Substitutions in a nanobody directed at a ROK family protein

The target is a ROK family protein from Lactobacillus amylolyticus: MIVIFMKTDYLAIDVGGTNIKYGILDHSGILLFNDKVPSNCHCLDEFYQILDKIIRLNLKRIKGIAVSVPGKVDVRTGTVYFGGALPFLNGATIKKILENKYHILVGVENDGKSAALAELWLRITK

The starting nanobody, numbered sequentially along its chain, is: QVQLVESGGGLVQPGGSLRLSCAASRSISSFNQVGWYRQAPGKERESVASHYKDADPTYADSVKGRFTISRDNAKNTVYLQMNSLKPEDTAVYYCTTFSYTEAQESWGQGTQVTVSS

The two are predicted to dock like this:
Amino acid sequence: MIVIFMKTDYLAIDVGGTNIKYGILDHSGILLFNDKVPSNCHCLDEFYQILDKIIRLNLKRIKGIAVSVPGKVDVRTGTVYFGGALPFLNGATIKKILENKYHILVGVENDGKSAALAELWLRITK
Amino acid sequence: QVQLVESGGGLVQPGGSLRLSCAASRSISSFNQVGWYRQAPGKERESVASHYKDADPTYADSVKGRFTISRDNAKNTVYLQMNSLKPEDTAVYYCTTFSYTEAQESWGQGTQVTVSS
Repeated sequence: MIVIFMKTDYLAIDVGGTNIKYGILDHSGILLFNDKVPSNCHCLDEFYQILDKIIRLNLKRIKGIAVSVPGKVDVRTGTVYFGGALPFLNGATIKKILENKYHILVGVENDGKSAALAELWLRITK
Repeated sequence: QVQLVESGGGLVQPGGSLRLSCAASRSISSFNQVGWYRQAPGKERESVASHYKDADPTYADSVKGRFTISRDNAKNTVYLQMNSLKPEDTAVYYCTTFSYTEAQESWGQGTQVTVSS
């Protein structure tokens, strides 16, 4: 029997001014693991580097990423209009950049909604 | 579209050193992130080193302290210095770049590194 590895989980990332929290949810929305790192970033490069470390550790098991950021987001484009506590996020095209870098579905939402966005993905993906 | 050409691979004994070079067809100062990936036969491609322009470089745990990524803007080249090479470092090494403006990743064709006695 040929075993095909399937990516079944979701990564939720909650970007705050003090900490970036993240967790792995299974296909049913059950939290399997969570952790946090300091939001020790002062520019987009440092921000994406922190995300890169989190994402690459989990990329083999996940089929989608949900990101919530401070401030205001156009949820259709995943672009940050206003970065709030992280002003360097103003104008950042987070969805497009992460999708093109990791070849994975990415949703971006306003503050505190990353787990809800991952649940939405469970409903709208196969 | 960006062309990336890797060089400097080859056969080396365990404990040896190699420096990989990646020549870019346009200024590397325009890339927000550069990196090196490797792929051993029958294995998945893995990130080895990454440098976001205004951040410190990062490395896979398996190469930390042995490999160093750097940029030379004047020579339009990204480097990977590989010291204390081990047989498990045997792989094809790929140079990568990423631009936020274009939201585009570019890859070279790779250079073979073989570590064998």

All structures and binding effects described here are computed predictions, not experimental measurements.

1. Change: D56K. Predicted effect on the binder's hold on the target: neither tighter nor looser. In the binder's CDR2, aspartate and lysine alike only graze target Q49, which may be why reversing the charge matters little. Binder Y52 also loses its contact with target D52. The starting design remains the reference, on which candidates are built and against which they are judged.

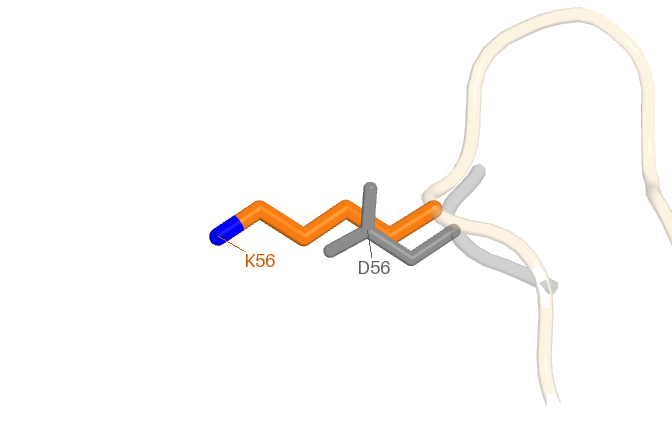
D56K has no target residue near enough to draw; close-ups show old side chains in gray, new ones in orange and target residues in blue. Only one of the repeated predictions is pictured each time, with dashes for its possible hydrogen bonds; some don't hold up in repeat predictions, and the text doesn't count them.

2. The verdict on Y52F with F98G is greatly reduced predicted binding. In the reference, binder Y52 in CDR2 lies against target D45, Y48, Q49 and D52, while binder F98 in CDR3 covers target I97 and K101. The candidate has no reliable pose. Removing the F98 ring plausibly exposes a nonpolar patch, but the two effects cannot be separated. Neither substitution is kept.

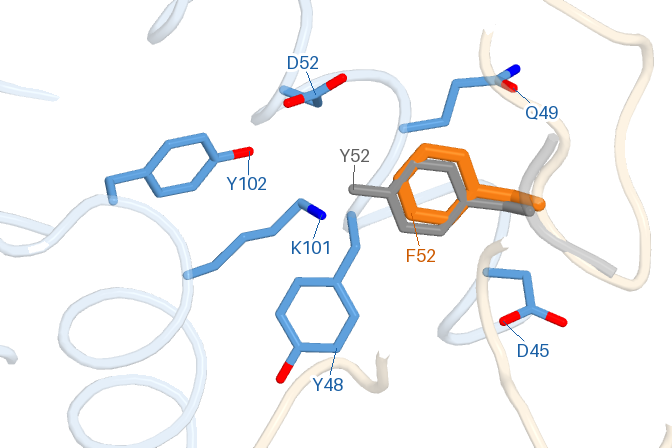
Y52F, overlaid on the reference pose, with target D45, Y48, Q49 and D52.

3. Assessed for binding, the K53R and D54V candidate is predicted to hold far less strongly than the reference. Before substitution, binder K53 brushes target D45, and its CDR2 neighbor D54 rests against that aspartate with a backbone hydrogen bond. Valine would remove a close pairing of negative charges, yet no dependable complex emerges, and the pair is dropped.

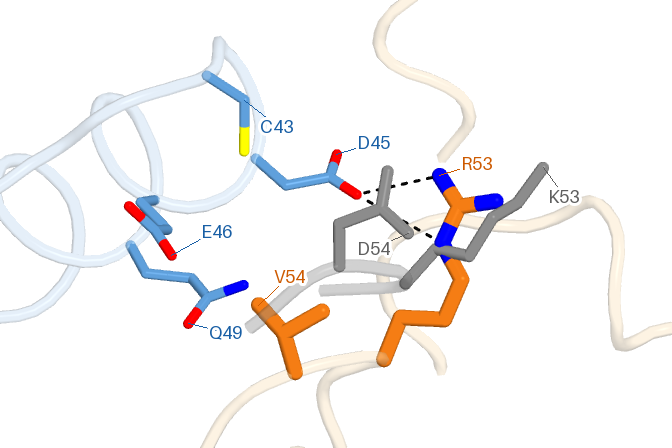
D54V and K53R with target C43, D45, E46 and Q49.

4. Change: K53R alone. Predicted effect on the hold: much looser. The binder can no longer be placed with confidence, so arginine suffices to reproduce the previous loss, leaving the effect of D54V unknown. The marginal contact of lysine with target D45 does not explain this sensitivity. K53 stays.

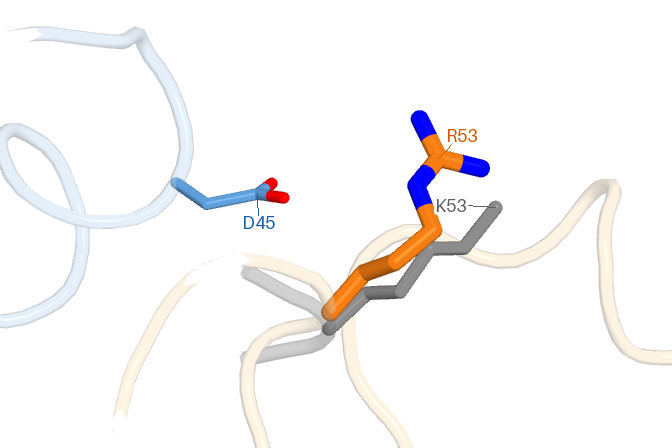
K53R beside target D45.

5. The verdict on F98W is sharply reduced binding in the model. Phenylalanine lies against target I97 and K101, whereas the tryptophan candidate finds no settled position. The larger ring may not fit against this helix, which suggests that aromatic character alone is insufficient. The reference keeps F98.

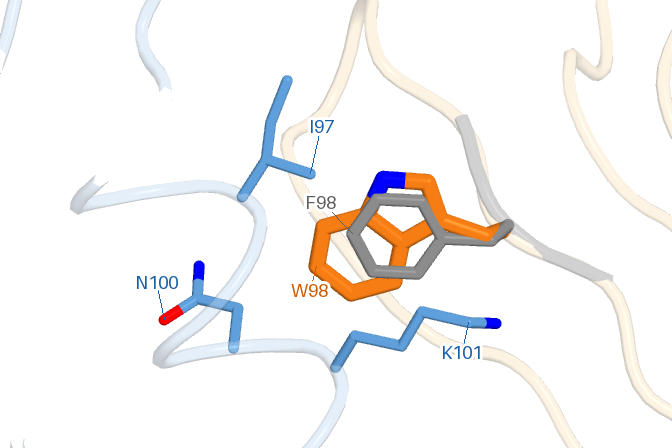
F98W, overlaid on the reference pose, with target I97, N100 and K101.

6. When D54A is assessed, it is predicted to bind more strongly than the reference. Alanine preserves both the packing against target D45 and the backbone hydrogen bond to it, which needs no polar side chain. What disappears is the binder carboxylate next to the target's own, so relief of charge repulsion is the likely cause. This candidate becomes the reference.

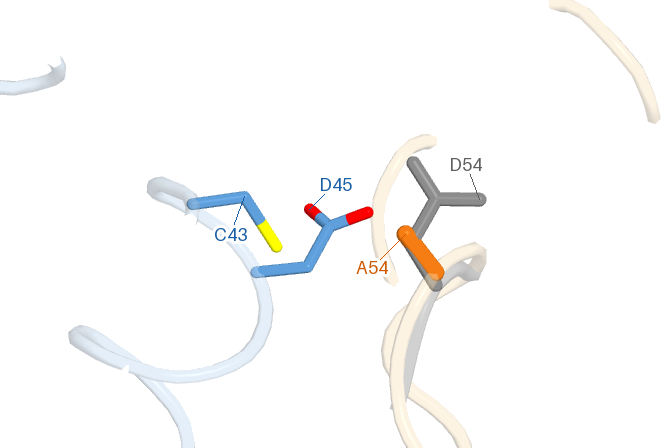
D54A with target C43 and D45.

7. Change: Y100R. Computed effect on the hold: far looser. Binder Y100 in CDR3 hydrogen-bonds to target D45 and nestles against target Y48 and I97. Arginine could in principle pair with the aspartate, but it yields no credible pose. The site seems to need the ring's nonpolar surface as well as a polar tip, and tyrosine is retained.

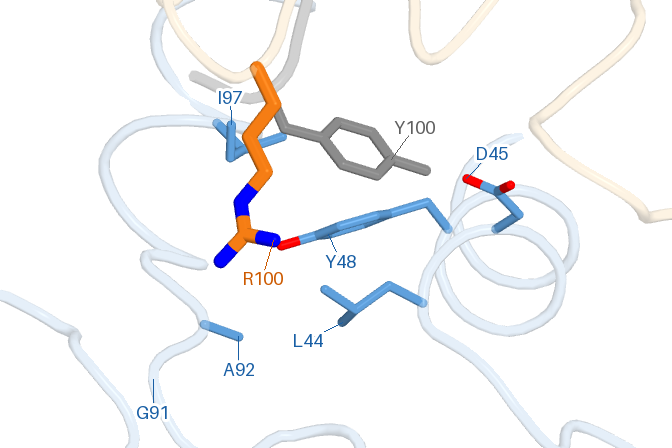
Y100R, overlaid on the reference pose, with target L44, D45, Y48 and I97.

8. The verdict on Q33Y is improved predicted binding. Glutamine at this CDR1 position hydrogen-bonds to target K101, which tyrosine only skims. Meanwhile, target R56 changes framework partners, losing its hydrogen bond and packing with binder Y37 and gaining a hydrogen bond with binder S47. These exchanges do not clearly account for the gain. Q33Y joins D54A in the reference.

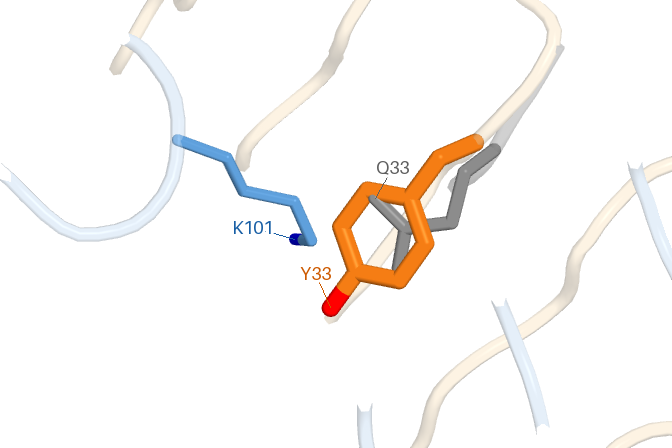
Q33Y beside target K101.

9. The K53E candidate is expected to bind far less strongly than the reference. Lysine makes only glancing contact with target D45, yet glutamate leaves the pose uncertain. Repulsion from the aspartate cannot be the whole story at this position, since positively charged arginine also fails. Lysine may instead support the shape of CDR2, and it is kept.

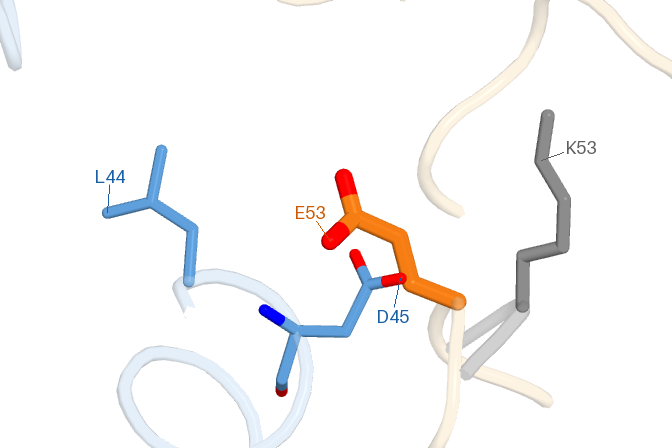
K53E, overlaid on the reference pose, with target L44 and D45.

10. Change: Y52L. Modelled effect on the hold: much looser. Tyrosine spans target D45, Y48, Q49 and D52 along one face of a helix, while leucine gives no trustworthy arrangement. A shorter, branched side chain probably cannot replace the broad, flat ring, even though it is hydrophobic. The reference stands.

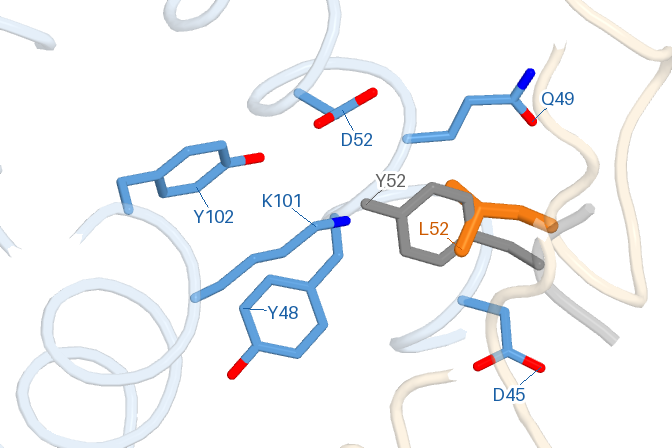
Y52L with target D45, Y48, Q49 and D52.

11. The verdict on Y33L is greatly reduced computed binding. Tyrosine lightly touches target K101, but with leucine the binder shifts and the new side chain meets target F33. Binder S47 loses its hydrogen bond to target R56, and binder Y52 and Y100 lose their packing with target D52 and D45, respectively. The new nonpolar contact apparently cannot offset this disruption, and Y33 stays.

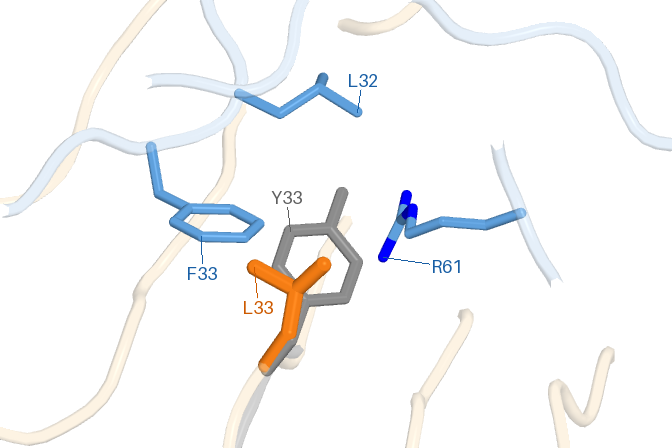
Y33L, with the old binder overlaid on the new pose, near target L32, F33 and R61.

12. Assessed together, I28V and Y52F are predicted to give stronger binding than the reference. Binder position 28 in CDR1 has no steady target contact before or after. Binder F52 keeps the contacts with target D45, Y48, Q49 and D52 and adds target K101, against which binder Y33 now also settles. Losing the hydroxyl may let the ring sit more snugly between the helices, although an indirect contribution from valine cannot be excluded. Both substitutions enter the reference.

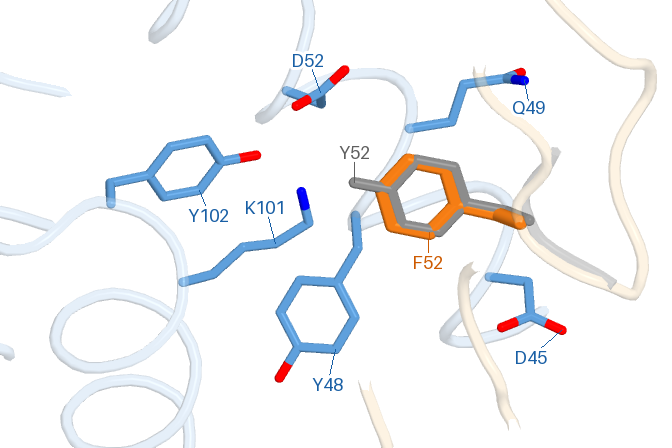
Y52F with target D45, Y48, Q49, D52 and K101.

13. Change: T58M with Y100L. Predicted effect on the hold: far looser. In the reference, binder T58 in CDR2 leans on target Q49, and binder Y100 engages target D45, Y48 and I97. The candidate cannot be positioned reliably. Leucine lacks both the ring and the hydrogen-bonding hydroxyl, but the longer methionine could also interfere. Both are discarded.

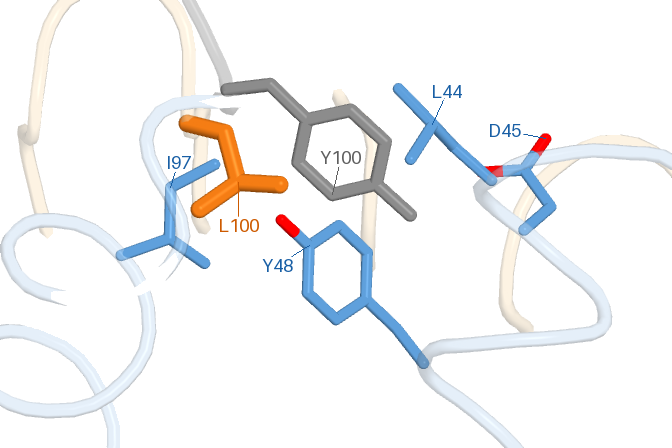
Y100L, overlaid on the reference pose, with target L44, D45, Y48 and I97.

14. The verdict on A103Q is reduced predicted binding. Like alanine, glutamine at this CDR3 position contacts target K96, I97 and N100, with a backbone hydrogen bond to the last. It adds a hydrogen bond to target T93, and binder E44 gains packing with target K60. However, binder D56 loses its backbone hydrogen bond to target Q49, and binder Y100 its packing with target D45. Accommodating the longer side chain may cost more than the new bond returns, so A103 remains.

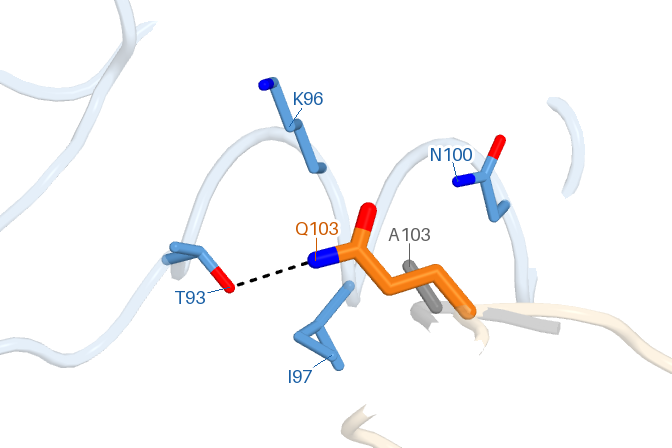
A103Q with target T93, K96, I97 and N100.

15. The candidate carrying Y33Q and A55K is modelled as binding far less strongly than the reference. Binder Y33 had rested on target K101, and binder A55 in CDR2 on target E46; now no convincing pose is found. Earlier designs hold a pose with Q33, so suspicion falls on the bulk of lysine, despite its complementary charge, though it is not tested alone. Neither is adopted.

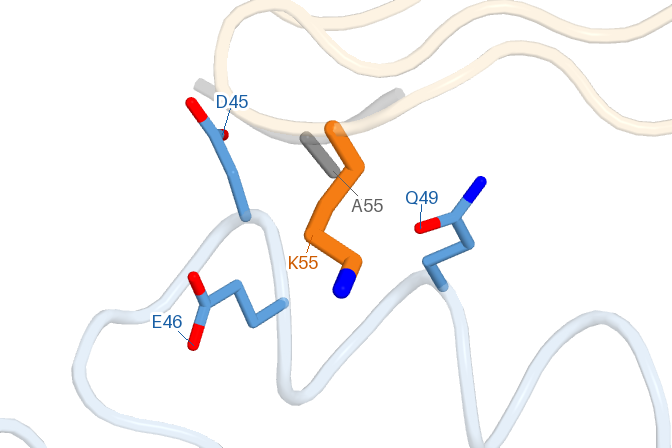
A55K with target D45, E46 and Q49.

16. Change: N32D with F98P. Expected effect on the hold: much looser. Binder N32 in CDR1 just reaches target D45, and binder F98 covers target I97, N100 and K101. After substitution the complex is poorly defined. Aspartate may repel target D45, while proline removes the aromatic ring and constrains the backbone. Either could be responsible, and the reference is unchanged.

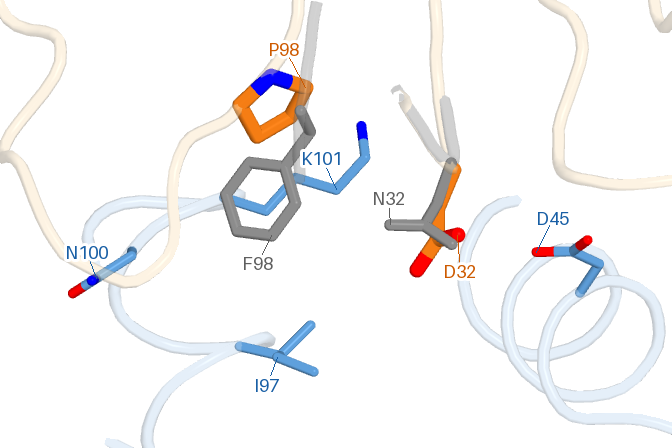
F98P and N32D, overlaid on the reference pose, with target D45, I97, N100 and K101.

17. With A55K and A103P, the binder is predicted to hold far less strongly than the reference. Binder A55 had met target E46, and binder A103 target K96, I97 and N100, but the candidate has no dependable placement. Proline lacks an amide hydrogen and could disturb the backbone bond to target N100. Lysine again appears in a failing pair, so the cause is unresolved, and neither is kept.

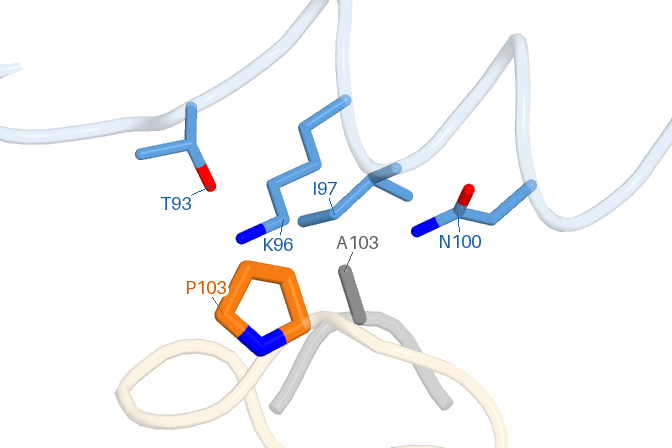
A103P with target T93, K96, I97 and N100.

The best design overall is candidate 12, which carries I28V, Q33Y, Y52F and D54A. Its interface is modelled with confidence, and it is predicted to bind far better than the starting nanobody.

Its sequence is: QVQLVESGGGLVQPGGSLRLSCAASRSVSSFNYVGWYRQAPGKERESVASHFKAADPTYADSVKGRFTISRDNAKNTVYLQMNSLKPEDTAVYYCTTFSYTEAQESWGQGTQVTVSS

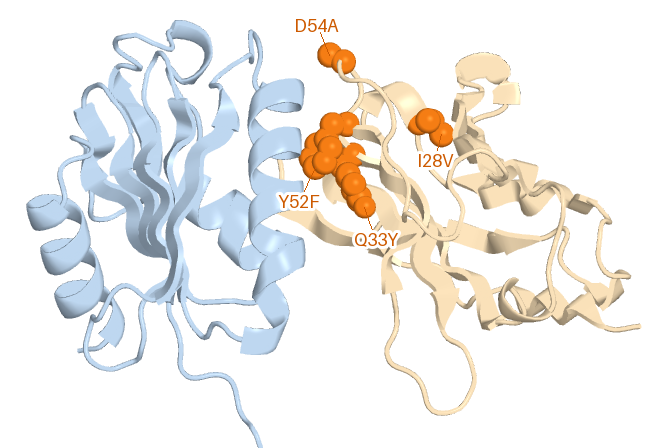
The final complex, with the target in pale blue, the binder in pale orange and side chains that differ from the start as orange spheres.

The predictions favor a binder that lays aromatic rings across two target helices. Binder F52 spans target D45, Y48, Q49, D52 and K101, and binder F98 covers target I97, N100 and K101. Binder Y100 combines packing against target Y48 and I97 with a hydrogen bond to target D45. Beside target K101, tyrosine is preferred to glutamine or leucine at binder position 33.

Around these rings, the predictions favor small side chains: alanine at binder positions 54 and 103, where backbone hydrogen bonds form, and more tentatively at 55. Polar contacts complete the modelled interface, including a salt bridge from binder E44 to target K60 and a hydrogen bond from binder E105 to target H103. Binder K53 is best left as lysine despite its slight contact, whereas position 56 tolerates a charge reversal in the starting design.

On the binder, the predictions argue against an acidic side chain close to target D45, against losing the rings at positions 52 and 100 or enlarging the one at 98, and against lengthening residue 103 for an extra hydrogen bond at the expense of existing contacts.